# Editing an antibody Fv against a cyanobacterial tetratricopeptide repeat protein

The target, a tetratricopeptide repeat protein from Cyanophyceae, or possibly one domain of it: MTRQAFEKEAEAASLIAETLDAEPTRSVLHCSAASLAIESGEFQTAERLIAITLSGNPRPEIAEELKDLFIQINLNQYLKRQGIDLDINELRELVNQ

The starting Fv: VH: EVQLQQSGPELVKPGASVKISCKASGYTFTKYTMNWVKQSPEKSLEWIGEMYPGVGVVTYNQNFKAKATLTVDQSSSTAYMQLKSLTSEDSAVYYCARERELGYHYDGFGLEVWGTGTTVTVSS VL: DIQMTQSPASLSASVGATVTITCRTSENVLKFLAWYQQRQGKSPQLLVYAASKLADGVPSRFSGSGSGTQYSLKINSLQSEDVARYYCQHQFDYPFTFGGGTQLEIK

In silico complex, binder last:
Amino acid sequence: MTRQAFEKEAEAASLIAETLDAEPTRSVLHCSAASLAIESGEFQTAERLIAITLSGNPRPEIAEELKDLFIQINLNQYLKRQGIDLDINELRELVNQ
Amino acid sequence: EVQLQQSGPELVKPGASVKISCKASGYTFTKYTMNWVKQSPEKSLEWIGEMYPGVGVVTYNQNFKAKATLTVDQSSSTAYMQLKSLTSEDSAVYYCARERELGYHYDGFGLEVWGTGTTVTVSS
Amino acid sequence: DIQMTQSPASLSASVGATVTITCRTSENVLKFLAWYQQRQGKSPQLLVYAASKLADGVPSRFSGSGSGTQYSLKINSLQSEDVARYYCQHQFDYPFTFGGGTQLEIK
């Protein structure tokens, strides 16, 4: 899944957010776009999508997924700023126990 | 291997309550939303509501909000539905059904795993 | 609530035939639509999700299509084990609603 798939999903999510208050569809589309943004390395875009979704009334399991994604994209940056050199893959294995 | 085993048939009198169990096995109970569906002879399938066991939040179909209460027991991986103030219109087969897991892209929810069904008969 | 209209209510066809069941929605459901098969005395089983994606283990003779307010389930090369009742369901907006069902029989 590439940058083109991300752009298509992000466009769809924006249109839904402006015209419908439909849940769970709003939450699903934003979560999909955020996941694709993360795969594509577009972490600022992913954070914005997560924030937009959580500011509404998201479906509960999607809200938890978005919080998990938020932690994933920010943990490595936070640890680097603290001078900690952790292998993010090793950390993921510990969390997935 | 994924299974949803429901409690057995119930024969009850009008005005009574019944609590149907749905025991999940073969997957992580708290990671998937559980749905409940009514199947009656007069109406086809009706969505009752959904429960996300991870945080215990329920969304009800408005038509069932006064009738049904959805709960879970995480320690036994069991979902419950209580139906109250039963009438003959509540006679039906009731299913629990687990949603499919969402992937990286939107793939729709789809009720991937269905329980064995619980027949409730309300007699006079 | 989004109204779901399935047609036909029943149909009868010979083994080997191709049949199509339709589901019309009162609002655009953006392909948030699933199809289920229920054999007599059994629980429903998921056939199609996201309008056109086949669930695991479902034979390739089943296919879903459609967008907007019109969706179809197609069964190619009808088999005797396909005798069942078929339902569509949307998952676009709460509450999720089902179509009235289509009973498929073999001639």

Numbering runs sequentially along each chain rather than by an antibody scheme. Binder residues are labelled VH or VL, and unlabelled residues belong to the target. All structures and binding outcomes here are computed, and none is measured.

At the start, VL and CDR-H3 cover a largely nonpolar helical surface that includes P24, T25, V28 and L29, while CDR-L3 also follows the adjoining loop at A22 and E23. Elsewhere, the loop residue R59 forms salt bridges with VH E50 and VH E99, and CDR-H2 lies against the helix bearing P60, E61 and E64. Each variant is built on the best design so far, called the incumbent, and compared with it.

## VL F92Y

VL F92, in CDR-L3, touches L20, A22 and T25, and makes a backbone hydrogen bond with T25.

Adding a hydroxyl does essentially nothing to predicted binding, so the incumbent stays. Tyrosine keeps the A22 and T25 interactions, and VL L30 takes over the contact with L20. Either ring seems to serve.

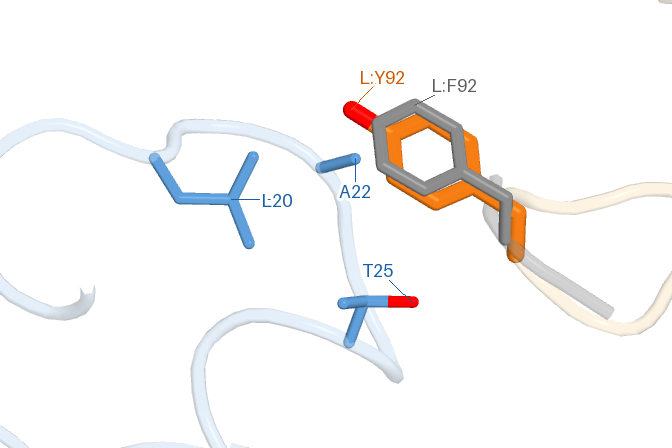
VL F92Y beside L20, A22 and T25, with the old side chain in gray, the new one in orange and target residues in blue. Here and below, any dashes link polar atoms that lie close in one sampled model; the text follows the consensus of the predictions, so the two can differ.

## VH Y52R

VH Y52, in CDR-H2, rests against P60 and E61.

The computed verdict on arginine is strongly unfavorable, and the variant has no reliable binding geometry. Although E61 offers an opposite charge, a long cationic side chain may fit poorly this close to R59.

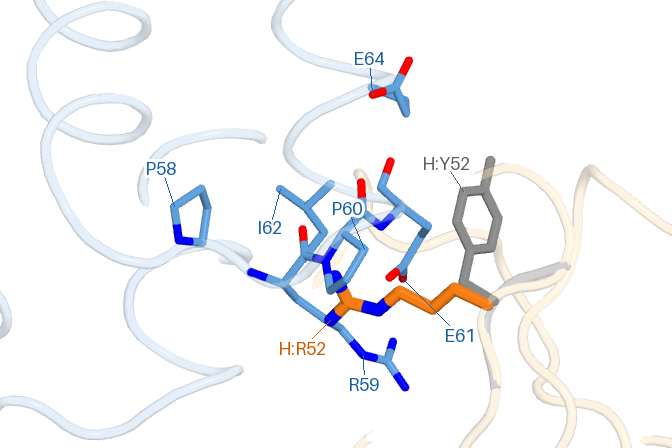
VH Y52R overlaid on the incumbent's pose, near R59, P60, E61 and E64.

## VH E50K

VH E50, in CDR-H2, forms a salt bridge with R59.

Predicted binding is severely impaired, and the Fv cannot be placed with confidence. Reversing the charge probably turns attraction to R59 into repulsion.

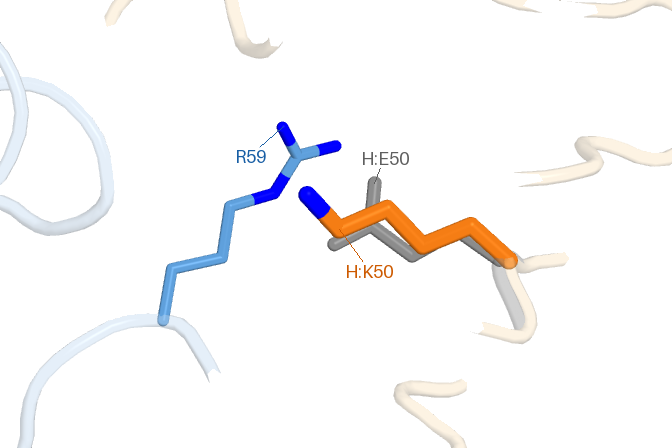
VH E50K overlaid on the incumbent's pose, next to R59.

## VH L102Y + VL D93S

VH L102, in CDR-H3, only grazes E61 and I62. VL D93, in CDR-L3, touches A22 and hydrogen-bonds to the E23 backbone.

This pair shows a large loss of predicted affinity and leaves the binding mode uncertain. With a larger residue entering one loop and a carboxylate leaving another, neither edit can be singled out.

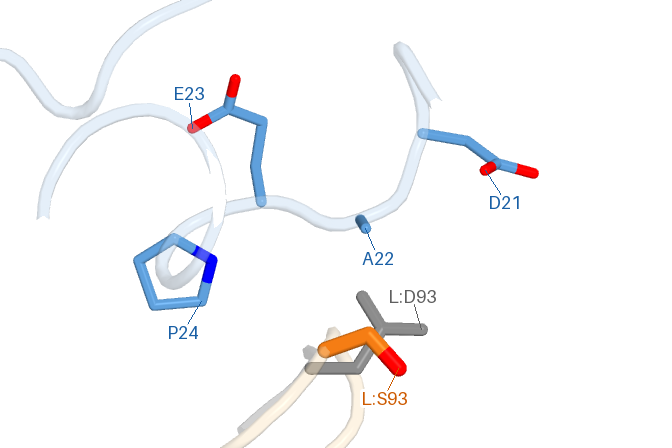
VL D93S beside D21, A22, E23 and P24.

## VH Y52L + VH Y106F + VL F32Y

VH Y52 meets P60 and E61, and VH Y106 in CDR-H3 meets V28. VL F32, in CDR-L1, covers T25, V28 and L29.

The edited binder is expected to hold the target more loosely than the incumbent does. No dependable structure emerges to show whether the cause is a lost ring, a shifted balance of hydroxyls around V28, or both.

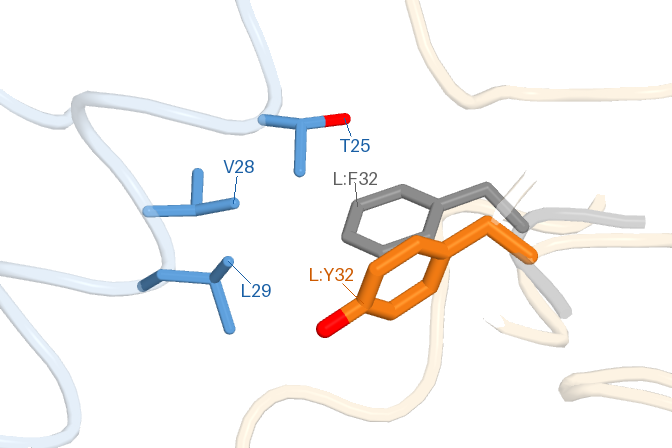
VL F32Y beside T25, V28 and L29.

## VH E99G

VH E99, in CDR-H3, pairs with R59 but also sits near the like-charged E61.

Glycine sharply reduces predicted binding and leaves the complex poorly defined. Any relief from repulsion by E61 is apparently outweighed by losing the salt bridge, and glycine may also loosen the loop.

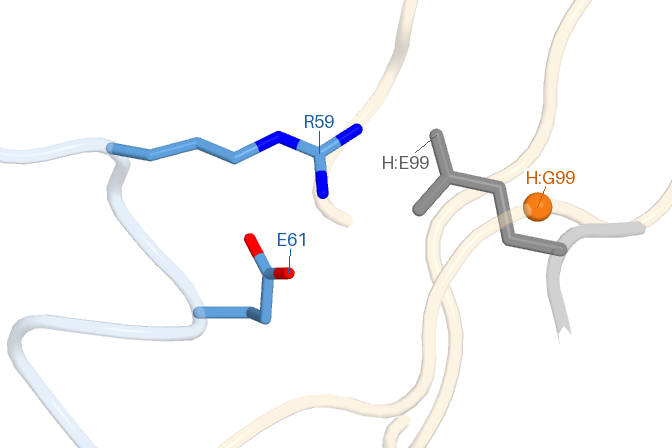
VH E99G overlaid on the incumbent's pose, near R59 and E61.

## VH E99Q + VL F92Y

Here VH E99, the partner of R59, becomes an amide of similar size, while VL F92, against L20, A22 and T25, gains a hydroxyl.

The prediction is strongly unfavorable, with no trustworthy placement of the Fv. Since VL F92Y is neutral alone, VH E99Q is the likely cause. Together with the glycine result, this suggests that the position needs its negative charge.

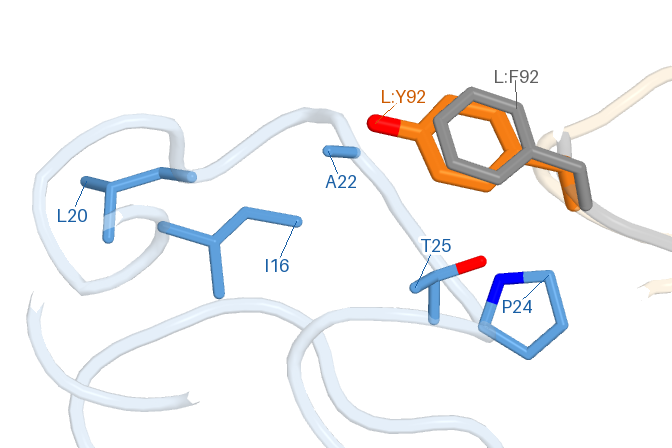
VL F92Y among I16, L20, A22, P24 and T25.

## VL D93M

VL D93 lies against A22 and hydrogen-bonds to the backbone of E23.

Modelled binding is badly impaired, and the Fv finds no settled orientation. Methionine is longer and largely nonpolar, which may suit the exposed backbone of this target loop poorly.

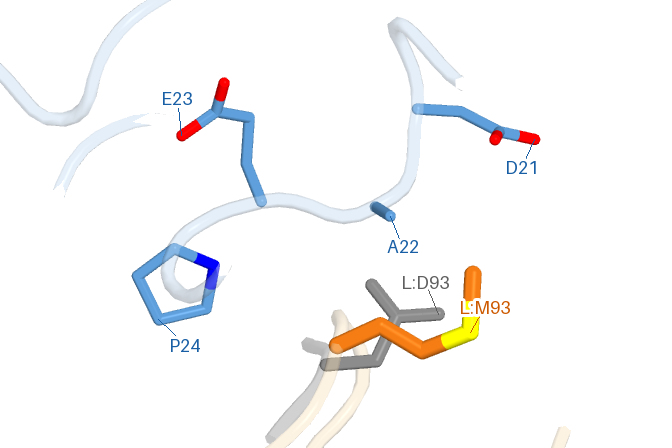
VL D93M beside D21, A22, E23 and P24.

## VH L102Y + VH H105P + VL F92Y

The incumbent is still the starting Fv. VH L102 skims E61 and I62, VH H105 in CDR-H3 contacts M1 and L36, and VL F92 contacts L20, A22 and T25.

This variant shows a gain in predicted affinity and becomes the incumbent, carrying all three edits forward. VH Y102 settles against I62, VH P105 keeps L36, and VL Y92 keeps A22 and T25. Meanwhile VL F32 loses V28, and VL Y94 loses a hydrogen bond to R59.

VL F92Y is neutral alone, so the CDR-H3 pair may be responsible, with tyrosine adding surface and proline restraining the loop. VH L102Y also appeared in a much weaker variant, so its value may depend on the accompanying edits.

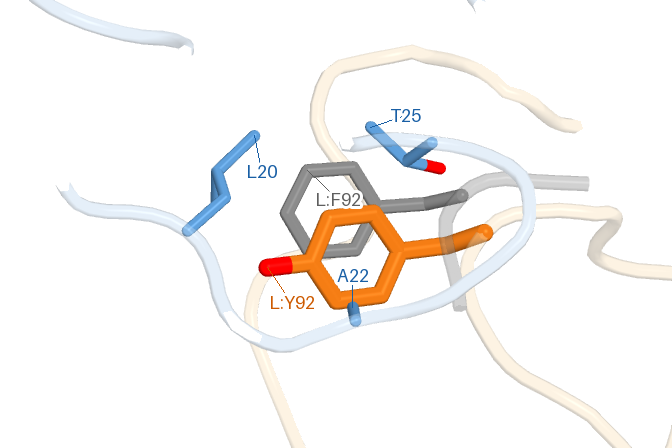
VL F92Y beside L20, A22 and T25.

## VH F109L + VL D93S

VH F109, in CDR-H3, now lies against P24 and V28. VL D93 still touches A22 and bonds to the E23 backbone.

The binder is predicted to hold the target more tightly, and it becomes the incumbent with both edits. VH L109 only brushes P24 and R59, while VH Y102 gains contact with V28. VL S93 keeps A22 without the hydrogen bond.

The smaller leucine may make room for VH Y102, though neither edit is tested alone. VH L102Y + VL D93S fared very poorly in the starting Fv, yet both now belong to the incumbent, a reminder that context matters.

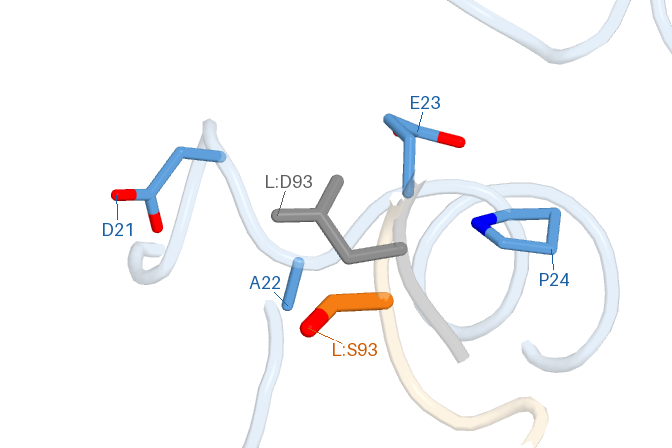
VL D93S beside D21, A22, E23 and P24.

## VH V55K + VH P105R

VH V55, in CDR-H2, touches E64, and VH P105 touches A5 and L36.

These edits greatly reduce predicted binding, and no clear docking arrangement results. Acidic target residues lie nearby, but long, charged side chains may replace compact nonpolar contacts poorly, and removing proline may relax CDR-H3. The two edits cannot be separated.

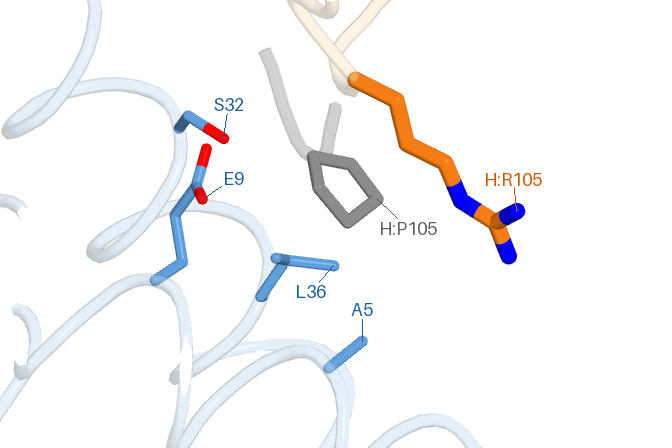
VH P105R overlaid on the incumbent's pose, near A5, E9, S32 and L36.

## VH V57W

VH V57, in CDR-H2, sits against P60.

Tryptophan is computed to be unfavorable. It spreads across R59, P60 and E61, and VH T33 gains a hydrogen bond to R59, but VH V55 loses E64. The bulky ring may displace its neighbors, so touching more of the target need not mean a better fit.

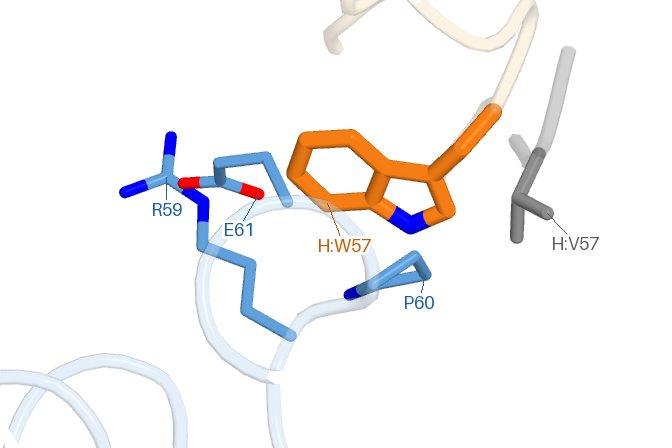
VH V57W beside R59, P60 and E61.

## VH Y52S

VH Y52 still lays its ring against P60 and E61.

Predicted binding improves, and this variant becomes the incumbent. Serine hydrogen-bonds to E61, and VH V55 trades E64 for P60 and E61. A small hydroxyl side chain plausibly lets CDR-H2 settle closer while satisfying the carboxylate. The arginine and leucine in earlier, weaker variants are both bulkier, although those were tried in the starting Fv.

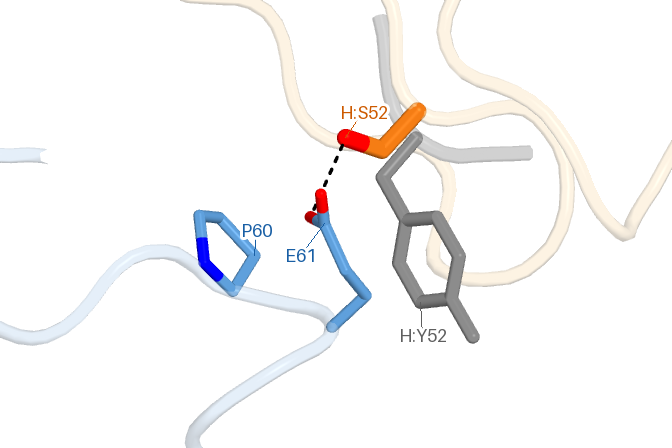
VH Y52S beside P60 and E61.

## VH Y106N + VL F96W

VH Y106 now covers V28 and L29 and makes backbone hydrogen bonds with E9 and S32. VL F96, in CDR-L3, rests on P24.

The variant shows a steep loss of predicted affinity, and its position on the target is uncertain. Asparagine may leave the nonpolar patch uncovered, tryptophan may crowd P24, or both.

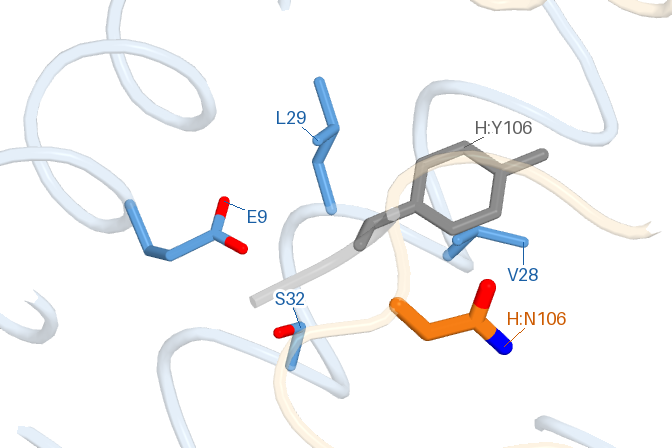
VH Y106N near E9, V28, L29 and S32.

## VH Y32H + VH Y106F

VH Y32, in CDR-H1, has no consistent contact with the target. VH Y106 engages V28, L29, E9 and S32.

The binder is expected to hold on about as tightly as the incumbent, which stays. VH H32 likewise makes no lasting contact, and VH F106 keeps the tyrosine's packing and backbone bonds. The hydroxyl appears dispensable here.

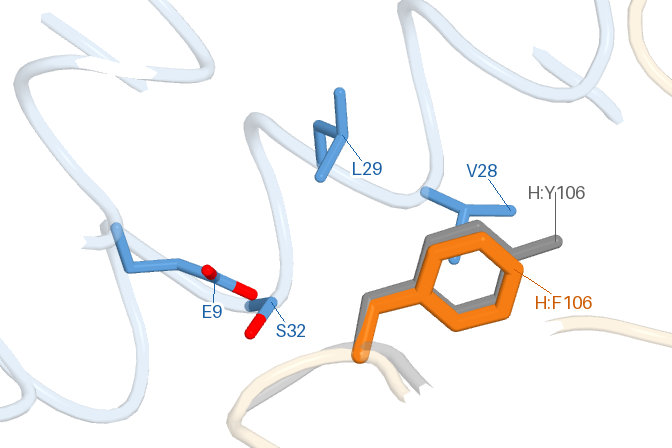
VH Y106F near E9, V28, L29 and S32.

## VH V55T + VH Y106F

VH V55 touches P60 and E61, while VH Y106 lies over V28 and L29 and bonds to E9 and S32.

Predicted binding hardly changes, and neither edit is kept. VH F106 again preserves its interactions. VH T55 retains only P60, and the bond from VH S52 to E61 disappears. Threonine's valine-like shape may explain the tolerance, but the contacts do not show why losing that bond costs so little.

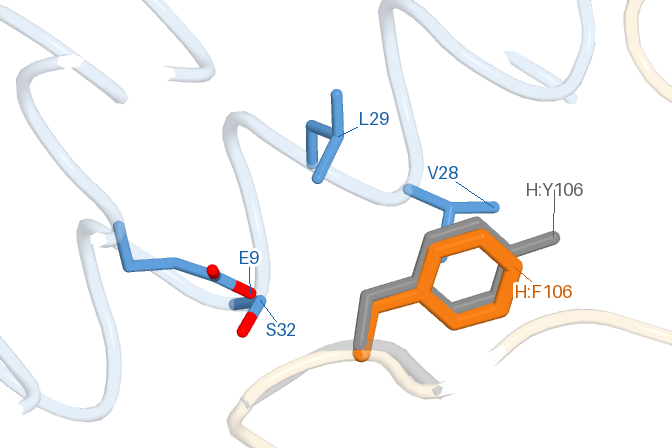
VH Y106F near E9, V28, L29 and S32.

## VH V55T + VH V57T + VH E112D

VH V55 contacts P60 and E61, and VH V57 contacts P60. VH E112, in CDR-H3, has no regular partner on the target.

The computed effect is neutral, so the incumbent stands. VH T55 touches E61, VH T57 touches P60, and VH D112 remains uninvolved. VH T33 and VH S52 both lose hydrogen bonds to E61, suggesting that compact shape matters more here than any particular bond.

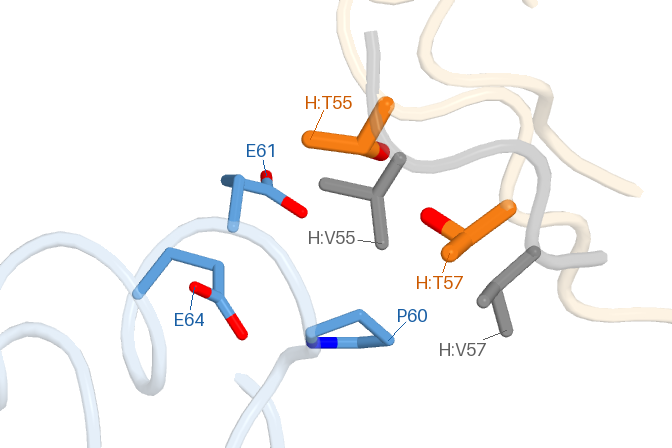
VH V55T + VH V57T near P60, E61 and E64.

## The resulting design

The best design overall is the VH Y52S variant, which carries VH Y52S + VH L102Y + VH H105P + VH F109L + VL F92Y + VL D93S. It is predicted to bind far better than the starting Fv, and its interface is modelled with confidence.

Its sequence: VH: EVQLQQSGPELVKPGASVKISCKASGYTFTKYTMNWVKQSPEKSLEWIGEMSPGVGVVTYNQNFKAKATLTVDQSSSTAYMQLKSLTSEDSAVYYCAREREYGYPYDGLGLEVWGTGTTVTVSS VL: DIQMTQSPASLSASVGATVTITCRTSENVLKFLAWYQQRQGKSPQLLVYAASKLADGVPSRFSGSGSGTQYSLKINSLQSEDVARYYCQHQYSYPFTFGGGTQLEIK

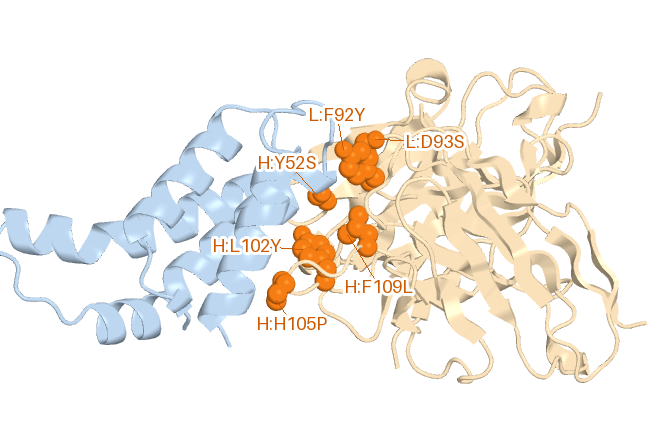
The whole final complex, with the target in pale blue, the binder in pale orange and the side chains that differ from the start as orange spheres.

## What this target wants from a binder

The predictions favor acidic side chains at VH 50 and VH 99 to pair with R59. Around P60 and E61, they favor compact residues: serine at VH 52, which joins VH T33 in bonding to E61, and valine or threonine at VH 55 and VH 57.

On the helical face, the favored design relies on rings. VH 106 takes tyrosine or phenylalanine over V28 and L29. VH Y102 meets V28 and VH P105 meets L36, with leucine at VH 109, though each of these three arrived alongside other edits. The unedited VH Y104 lies along C31, S32 and S35 and hydrogen-bonds to E65.

In VL, the modelled interface has either phenylalanine or tyrosine at position 92 against A22 and T25, and a short polar residue at position 93. VL F32 covers T25, VL Y94 pairs with the E23 backbone, and VL F96 rests on P24.

The predictions argue against removing or reversing the charges that face R59, and against arginine at VH 52, tryptophan at VH 57 and methionine at VL 93. They also disfavor the pairs VH V55K + VH P105R and VH Y106N + VL F96W. Nearby target glutamates are not reason enough to add positive charge, and an edit that helps in one combination needs checking again in the next.